The target was the bacterial inducible methylated-DNA--protein-cysteine methyltransferase.

Target sequence: MNHGFFEQVYQIVAKIPEGQVATYSQIARALEQPHNARVVGWAMRQAPADRNLPCHRVVKKTGELAPAFTEQRALLENEGVPFDTRGRVQLTACNWNQ

Starting antibody Fv, numbered sequentially along each chain: VH: QVQLQESGPGLVKPSETLSLTCTVSGFSVTTSNLHWVRQAPGKGLEWLGVIIVLLSIAYNTPFTSRLTISVDTSKNQFSLKLSSVTAADTAVYYCAREGSDAFAHWGQGTLVTVSS VL: EIVLTQSPDFQSVTPKEKVTITCRASQSVDDWLHWYQQKPDQSPKLLIKHATTLVSGIPSRFSGSGSGTDFTLTINSLEAEDAATYYCQQSWDLPPTFGQGTKLEIK

Predicted structure:
Amino acid sequence: MNHGFFEQVYQIVAKIPEGQVATYSQIARALEQPHNARVVGWAMRQAPADRNLPCHRVVKKTGELAPAFTEQRALLENEGVPFDTRGRVQLTACNWNQ
Amino acid sequence: QVQLQESGPGLVKPSETLSLTCTVSGFSVTTSNLHWVRQAPGKGLEWLGVIIVLLSIAYNTPFTSRLTISVDTSKNQFSLKLSSVTAADTAVYYCAREGSDAFAHWGQGTLVTVSS
Amino acid sequence: EIVLTQSPDFQSVTPKEKVTITCRASQSVDDWLHWYQQKPDQSPKLLIKHATTLVSGIPSRFSGSGSGTDFTLTINSLEAEDAATYYCQQSWDLPPTFGQGTKLEIK
Repeated sequence: MNHGFFEQVYQIVAKIPEGQVATYSQIARALEQPHNARVVGWAMRQAPADRNLPCHRVVKKTGELAPAFTEQRALLENEGVPFDTRGRVQLTACNWNQ
Repeated sequence: QVQLQESGPGLVKPSETLSLTCTVSGFSVTTSNLHWVRQAPGKGLEWLGVIIVLLSIAYNTPFTSRLTISVDTSKNQFSLKLSSVTAADTAVYYCAREGSDAFAHWGQGTLVTVSS
Repeated sequence: EIVLTQSPDFQSVTPKEKVTITCRASQSVDDWLHWYQQKPDQSPKLLIKHATTLVSGIPSRFSGSGSGTDFTLTINSLEAEDAATYYCQQSWDLPPTFGQGTKLEIK
């Protein structure tokens, strides 16, 4: 795996505090690549397991979770992240704006 | 206007390295996600790899040991090298540019035949 | 990797008829599913992006529908020039993958 955009994504993701979330779009914008939120998603799915990254703290801009990441909700709930009745993260309460 | 054009040898001997260049115009290689896709005669489309902005590269898993994608920003080109080729690598090779997450712009394709 | 399965593999159709091609994904790709047309000896041409959005310059007889795992390309009132092979492609996950193709011929 080459270094570059993916590694920069991982460096940002590693900084997301417990109990907070960031969106794919926020990470793409932080890297001055606002049109590449989908590629942030690719980077998240390719994340090396030995990096122990808090990948569960990255969500869609709607607050929706990744469907294939079945343990994501439980991990976020254990950190105190609030959800609405539709199963979406309440971003106004826990969005990381750093 | 956006254009992509593949170039390189049309005939490559088995066990040698297939080398292709995609020359682009109407945009910079540094501002787009650029892909290589191939199609064996009479077969479907097979994705080979991508060079993503900020020079991240990803390859399709079967090709990770044989495939190199690179960019030459001064010439506005990106390239493919596929080592240790066999007859199974005979295909039309396309370069493509993303637009709205799809392959919006394609080169004309170049046939590469692997034969002795 | 996400497998896309198209149906049918081949269809011989009469001009002016409605044609439906399906694409099923092995897991959800949300709406990150795109359709291409490829005529003999030509590169693929993007028709529909994000499952439903018609690309500028593509005739309005083409439409797309679906989300998640089940997608459909529809050609309302087939024209002779629509004889081609059609591919679906997902951009949700690495590697991007294509369906096996559906070849349409004119009777």

All structures and changes in binding were computed, not measured.

## Variant 1

The starting design, as the first template, received L to I at heavy-chain position 55, where leucine grazed target N2. The main finding was a predicted weakening of the interaction, and the template was kept. The variant could not be placed reliably on the target, so contacts offered no explanation.

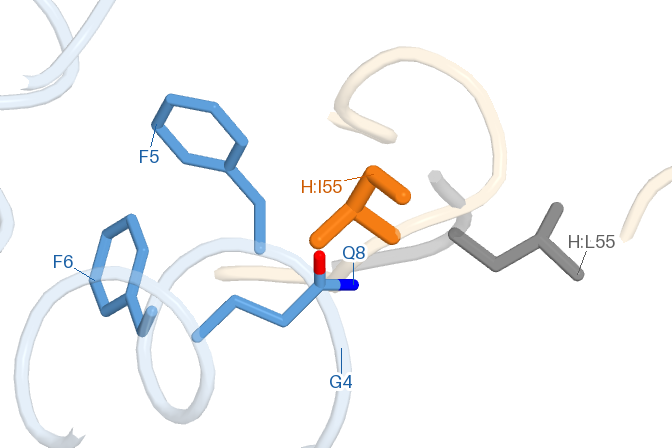
Heavy-chain L to I at position 55, overlaid on the template's pose near target G4, F5, F6 and Q8 (old side chain gray, new orange, target blue). These views use one predicted model apiece and draw its polar contacts as dashes; only those that persist from model to model count as bonds in the text.

## Variant 2

The substitution was W to H at light-chain position 92, whose backbone hydrogen-bonded to target W42 and R45. Prediction classed it as strongly affinity-enhancing, and it became the template. Both bonds persisted, while neighboring light-chain S91 gained packing and a backbone hydrogen bond with target R38. Replacing the bulky indole with a single ring may have let the loop settle closer.

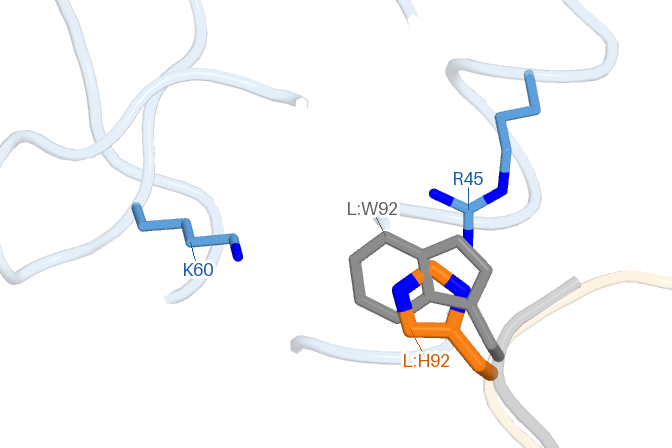
Light-chain W to H at position 92, with target R45 and K60.

## Variant 3

P to I at light-chain position 96 replaced a proline resting against target W42. The variant was predicted to underperform the template and was dropped. Isoleucine still touched W42, but light-chain S91 lost its backbone bond to target R38, suggesting that proline's rigidity had shaped the loop.

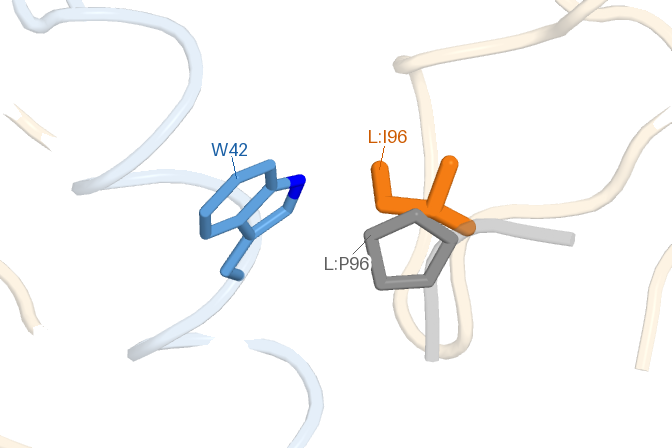
Light-chain P to I at position 96, with target W42.

## Variant 4

L to I at light-chain position 94 altered a residue contacting target F6, W42 and Q46. The variant was expected to bind about as avidly as the template, which was retained. Isoleucine kept W42 and Q46 but lost F6, and heavy-chain H35 replaced heavy-chain I52 against W42. A similar aliphatic side chain apparently sufficed.

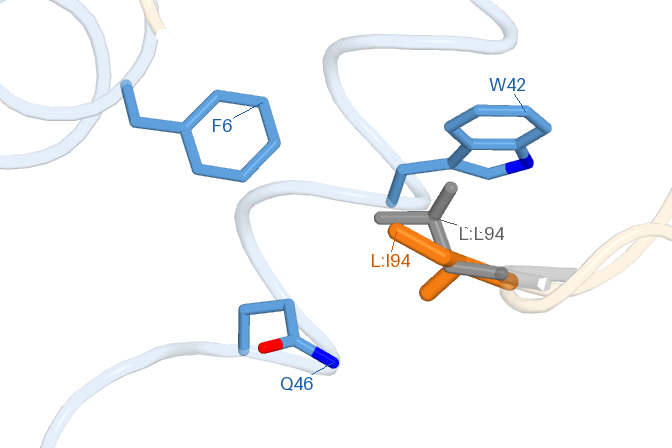
Light-chain L to I at position 94, with target F6, W42 and Q46.

## Variant 5

E to T at heavy-chain position 98 accompanied H to W at light-chain position 92. The glutamate had formed a salt bridge with target R38, and the histidine backbone had bonded to target W42 and R45. The pair made the modelled binder less adherent and was dropped. In a different pose, T98 hydrogen-bonded to target E32, and W92 lay against target P34 and H35. Either the lost charge or the restored indole could have been responsible.

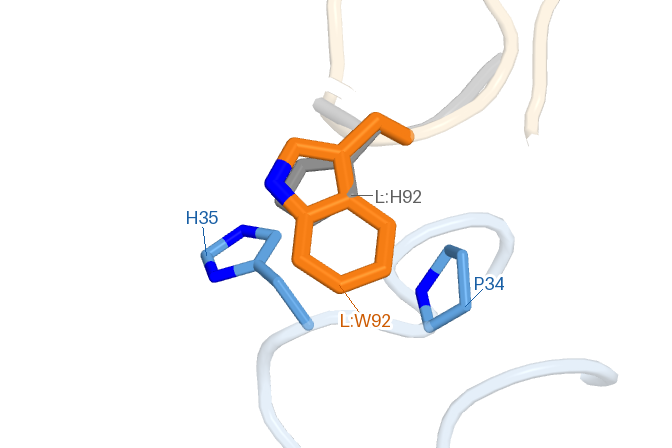
Light-chain H to W at position 92, with target P34 and H35 and the template overlaid on the new pose.

## Variant 6

D to T at heavy-chain position 101 was paired with W to D at light-chain position 32. Both original residues packed against target R38, the aspartate also forming a salt bridge. Computation predicted weaker binding, and the template stood. T101 kept only the packing, D32 scarcely reached R38, and heavy-chain E98 and light-chain S91 lost their hold on it. The relocated negative charge seemingly could not replace the acidic and aromatic surroundings of this arginine.

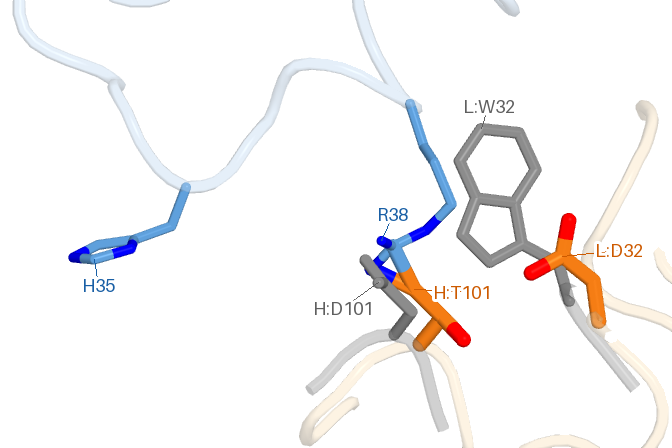
Heavy-chain D to T at position 101 and light-chain W to D at position 32, with target H35 and R38.

## Variant 7

This variant combined heavy-chain S to N at position 56 and A to Q at position 58 with light-chain W to Y at position 32. The serine had hydrogen-bonded to the backbone of target F5 and F6, the alanine had lacked a stable contact, and the tryptophan had touched target R38. The key result was a stronger predicted interaction, and all three were carried forward. N56 and Q58 both packed against F6, while Y32 maintained the R38 contact. Fuller coverage of F6 plausibly helped, although no substitution was isolated.

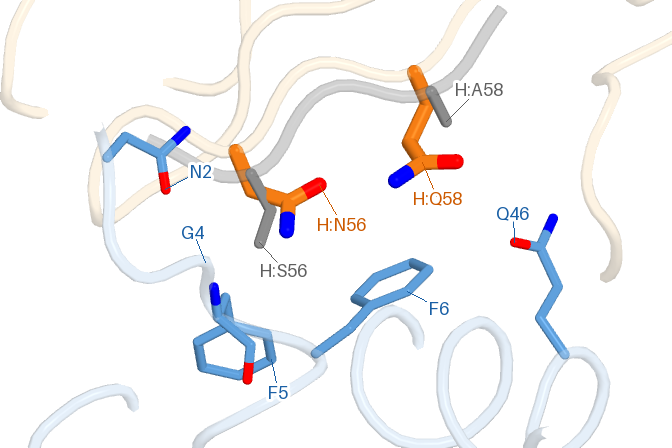
Heavy-chain S to N at position 56 and A to Q at position 58, with target N2, G4, F5, F6 and Q46.

## Variant 8

L to F at light-chain position 94 enlarged a residue lying against target F6 and W42. It was computed to be affinity-reducing and was not kept. Phenylalanine contacted target W42 and Q46, and heavy-chain Q58 gained a hydrogen bond to Q46, but light-chain H92 lost its backbone bond to target R45. The ring may have crowded the loop.

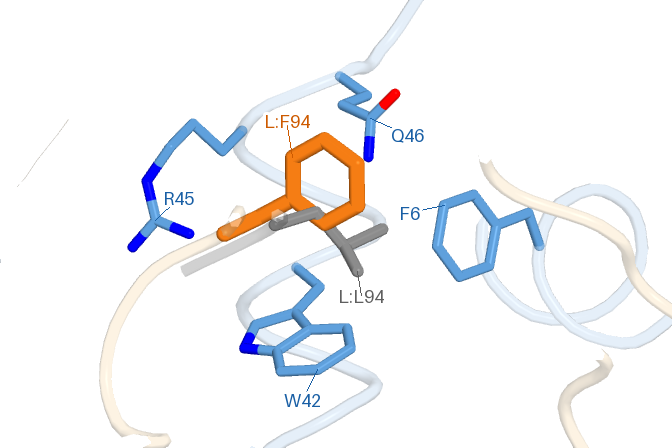
Light-chain L to F at position 94, with target F6, W42, R45 and Q46.

## Variant 9

L to T at light-chain position 94 replaced the same leucine beside target F6 and W42. In prediction it fell far short of the template, which remained. The pose shifted, and threonine made no lasting contact, probably because a small polar side chain suited this aromatic patch poorly.

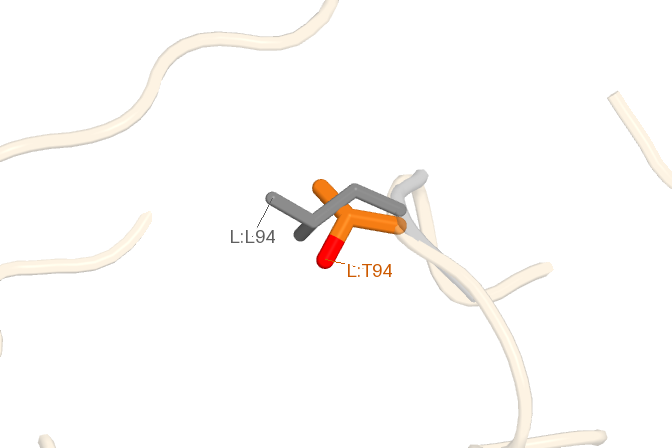
Light-chain L to T at position 94, with the template overlaid on the new pose and no target residue near enough to draw.

## Variant 10

Heavy-chain L to H at position 54 and N to F at position 56 joined light-chain H to E at position 92. The original residues had contacted, respectively, target F5, target F6 and, through the backbone, target W42 and R45. The variant was expected to bind far less avidly and was discarded.

In a shifted pose, H54 had no stable partner, F56 touched target N2, F6, V39 and W42, and E92 gained a salt bridge to R45 but lost the W42 bond. Heavy-chain I52 left F5 and F6, and heavy-chain V53 left target Q33. New contacts from heavy-chain L55 and I57 apparently did not compensate, though no single substitution could be blamed.

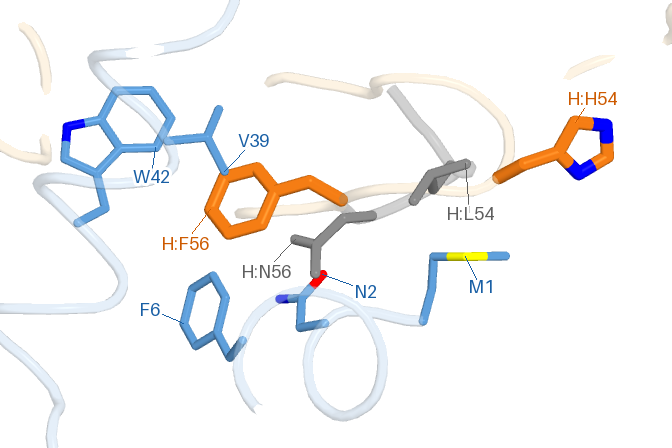
Heavy-chain L to H at position 54 and N to F at position 56, with target M1, N2, F6, V39 and W42 and the template overlaid on the new pose.

## Variant 11

L to V at light-chain position 94 shortened the side chain touching target F6 and W42. The modelled binder was about as adherent as before, and the template stayed. Valine retained only W42, and heavy-chain Q58 gained a hydrogen bond to target Q46. Since valine resembles threonine in shape, hydrophobicity seemed to matter more here than length.

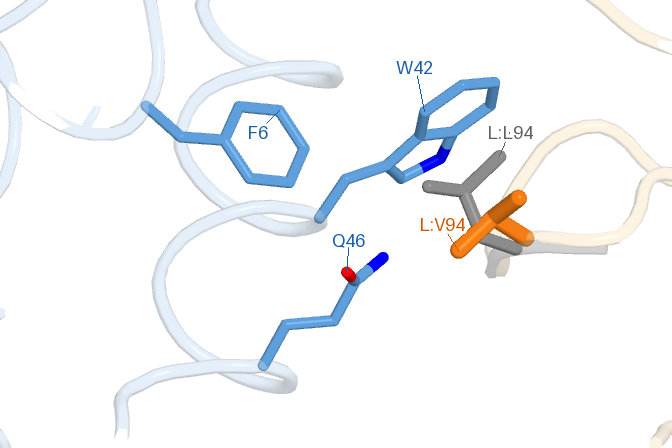
Light-chain L to V at position 94, with target F6, W42 and Q46.

## Variant 12

N to K at heavy-chain position 33 replaced an asparagine hydrogen-bonded to target N36. It was predicted to weaken binding greatly and was dropped. No dependable pose emerged, so repulsion between lysine and nearby target R38 remained a conjecture.

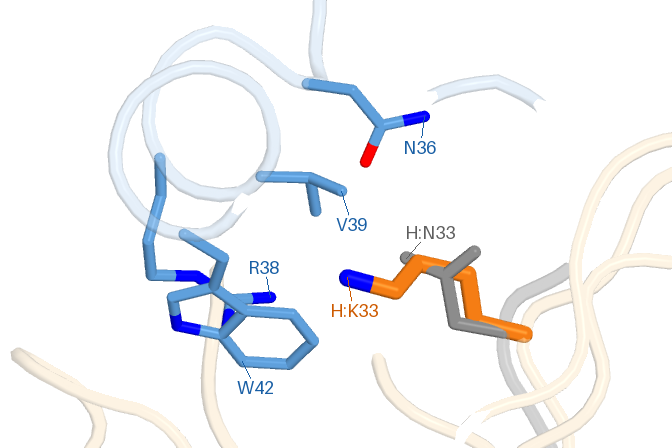
Heavy-chain N to K at position 33, overlaid on the template's pose near target N36, R38, V39 and W42.

## Variant 13

N to M at heavy-chain position 56 accompanied H to W at light-chain position 92. The asparagine had touched target F6, and the histidine backbone had bonded to target W42 and R45. The upshot was a much weaker predicted interaction, and neither was kept. M56 met W42, while W92 kept its bonds and added packing against target R45 and P67. The pose shifted, with heavy-chain I52 and V53 losing the same contacts as in variant 10. Both variants put a larger hydrophobic residue at position 56, which may have displaced that loop, although the indole could also have contributed.

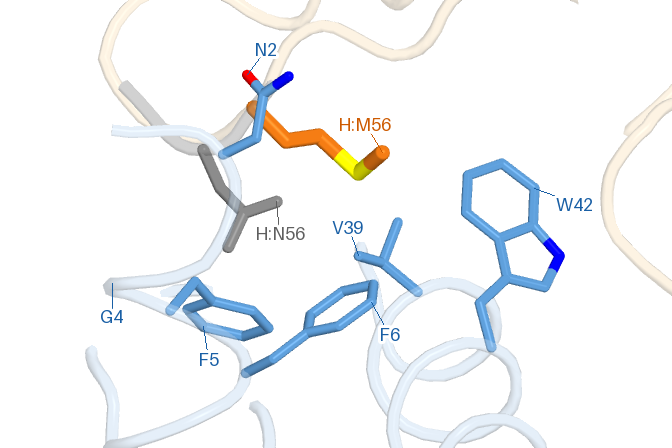
Heavy-chain N to M at position 56, with target N2, G4, F5, F6, V39 and W42.

## Variant 14

N to I at heavy-chain position 33 again replaced the hydrogen-bonding partner of target N36. Prediction classed it as affinity-reducing, leaving the template unchanged. Isoleucine only brushed target N36, R38 and V39, suggesting that this site preferred a compact, neutral polar group.

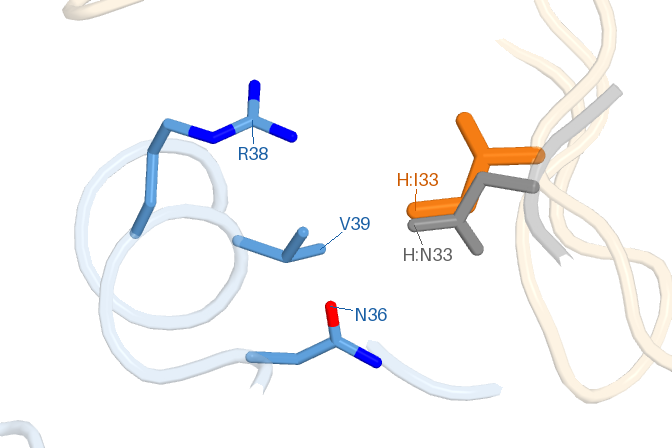
Heavy-chain N to I at position 33, with target N36, R38 and V39.

## Variant 15

The light chain received S to N at position 91 and H to Y at position 92. The serine had packed against target R38 and made backbone bonds to it and target W42, while the histidine backbone had bonded to target W42 and R45. The pair was predicted to outperform the template and was adopted. All these contacts persisted, and Y92 added packing and another hydrogen bond with R45. That fit of phenol to arginine could explain the gain, but a contribution from N91 was not excluded.

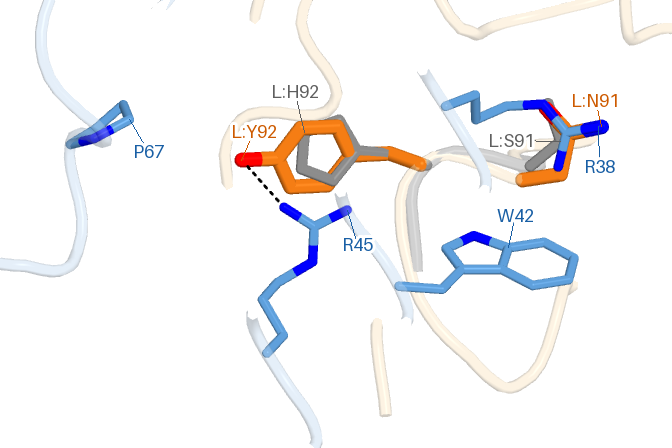
Light-chain S to N at position 91 and H to Y at position 92, with target R38, W42, R45 and P67.

## Variant 16

Heavy-chain L to F at position 54 and Q to R at position 58 joined light-chain Y to H at position 92. The leucine had contacted target F5, the glutamine target F6, and the tyrosine target W42 and R45. The variant was expected to bind less avidly and was set aside. F54 touched target F5, Q8 and Q33, and R58 kept F6, but heavy-chain N56 lost F6 and H92 retained only its backbone bonds. A looser grip on R45 or F6 may have outweighed the added packing.

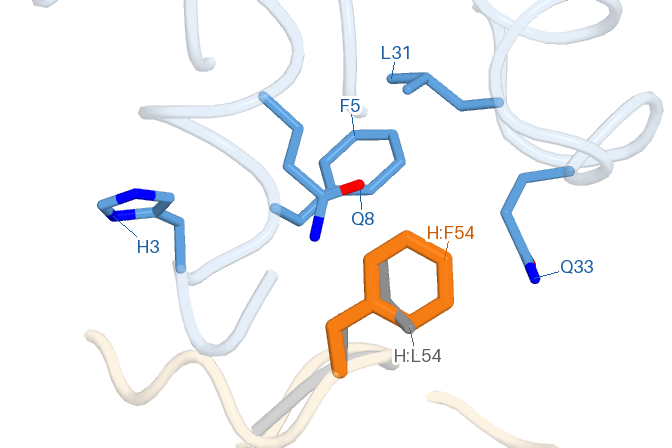
Heavy-chain L to F at position 54, with target H3, F5, Q8, L31 and Q33.

## Final design

Variant 15 was the best overall, with far stronger predicted binding than the start. Its substituted residues were heavy-chain N56 and Q58 and light-chain Y32, N91 and Y92.

Final sequence: VH: QVQLQESGPGLVKPSETLSLTCTVSGFSVTTSNLHWVRQAPGKGLEWLGVIIVLLNIQYNTPFTSRLTISVDTSKNQFSLKLSSVTAADTAVYYCAREGSDAFAHWGQGTLVTVSS VL: EIVLTQSPDFQSVTPKEKVTITCRASQSVDDYLHWYQQKPDQSPKLLIKHATTLVSGIPSRFSGSGSGTDFTLTINSLEAEDAATYYCQQNYDLPPTFGQGTKLEIK

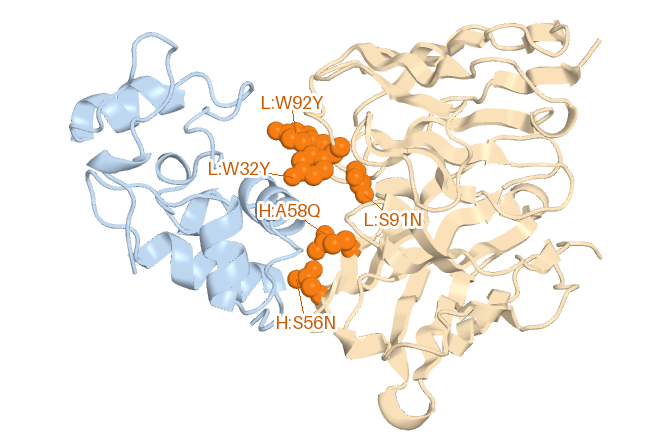
The final complex, with the target pale blue, the binder pale orange and side chains differing from the start as orange spheres.

The predictions favored surrounding target R38 with acidic heavy-chain E98 and D101, an aromatic ring at light-chain position 32 and the backbone of light-chain position 91. Target W42 and R45 were best served by a light-chain loop with a single ring at position 92 (preferably tyrosine, alongside N91), an aliphatic residue at 94 and proline at 96. Light-chain D30 and D93, never varied, formed salt bridges with target K60 and R45, respectively.

On the heavy chain, the predictions favored hydrophobic positions 52 to 54 and the amides N56 and Q58 around target F5 and F6, with N33 bonding to target N36. They disfavored tryptophan at light-chain position 92, phenylalanine or threonine at light-chain position 94, and lysine or isoleucine at heavy-chain position 33. Removing either acid beside target R38 or placing a large hydrophobic residue at heavy-chain position 56 also fared poorly, though each was tested only in combination.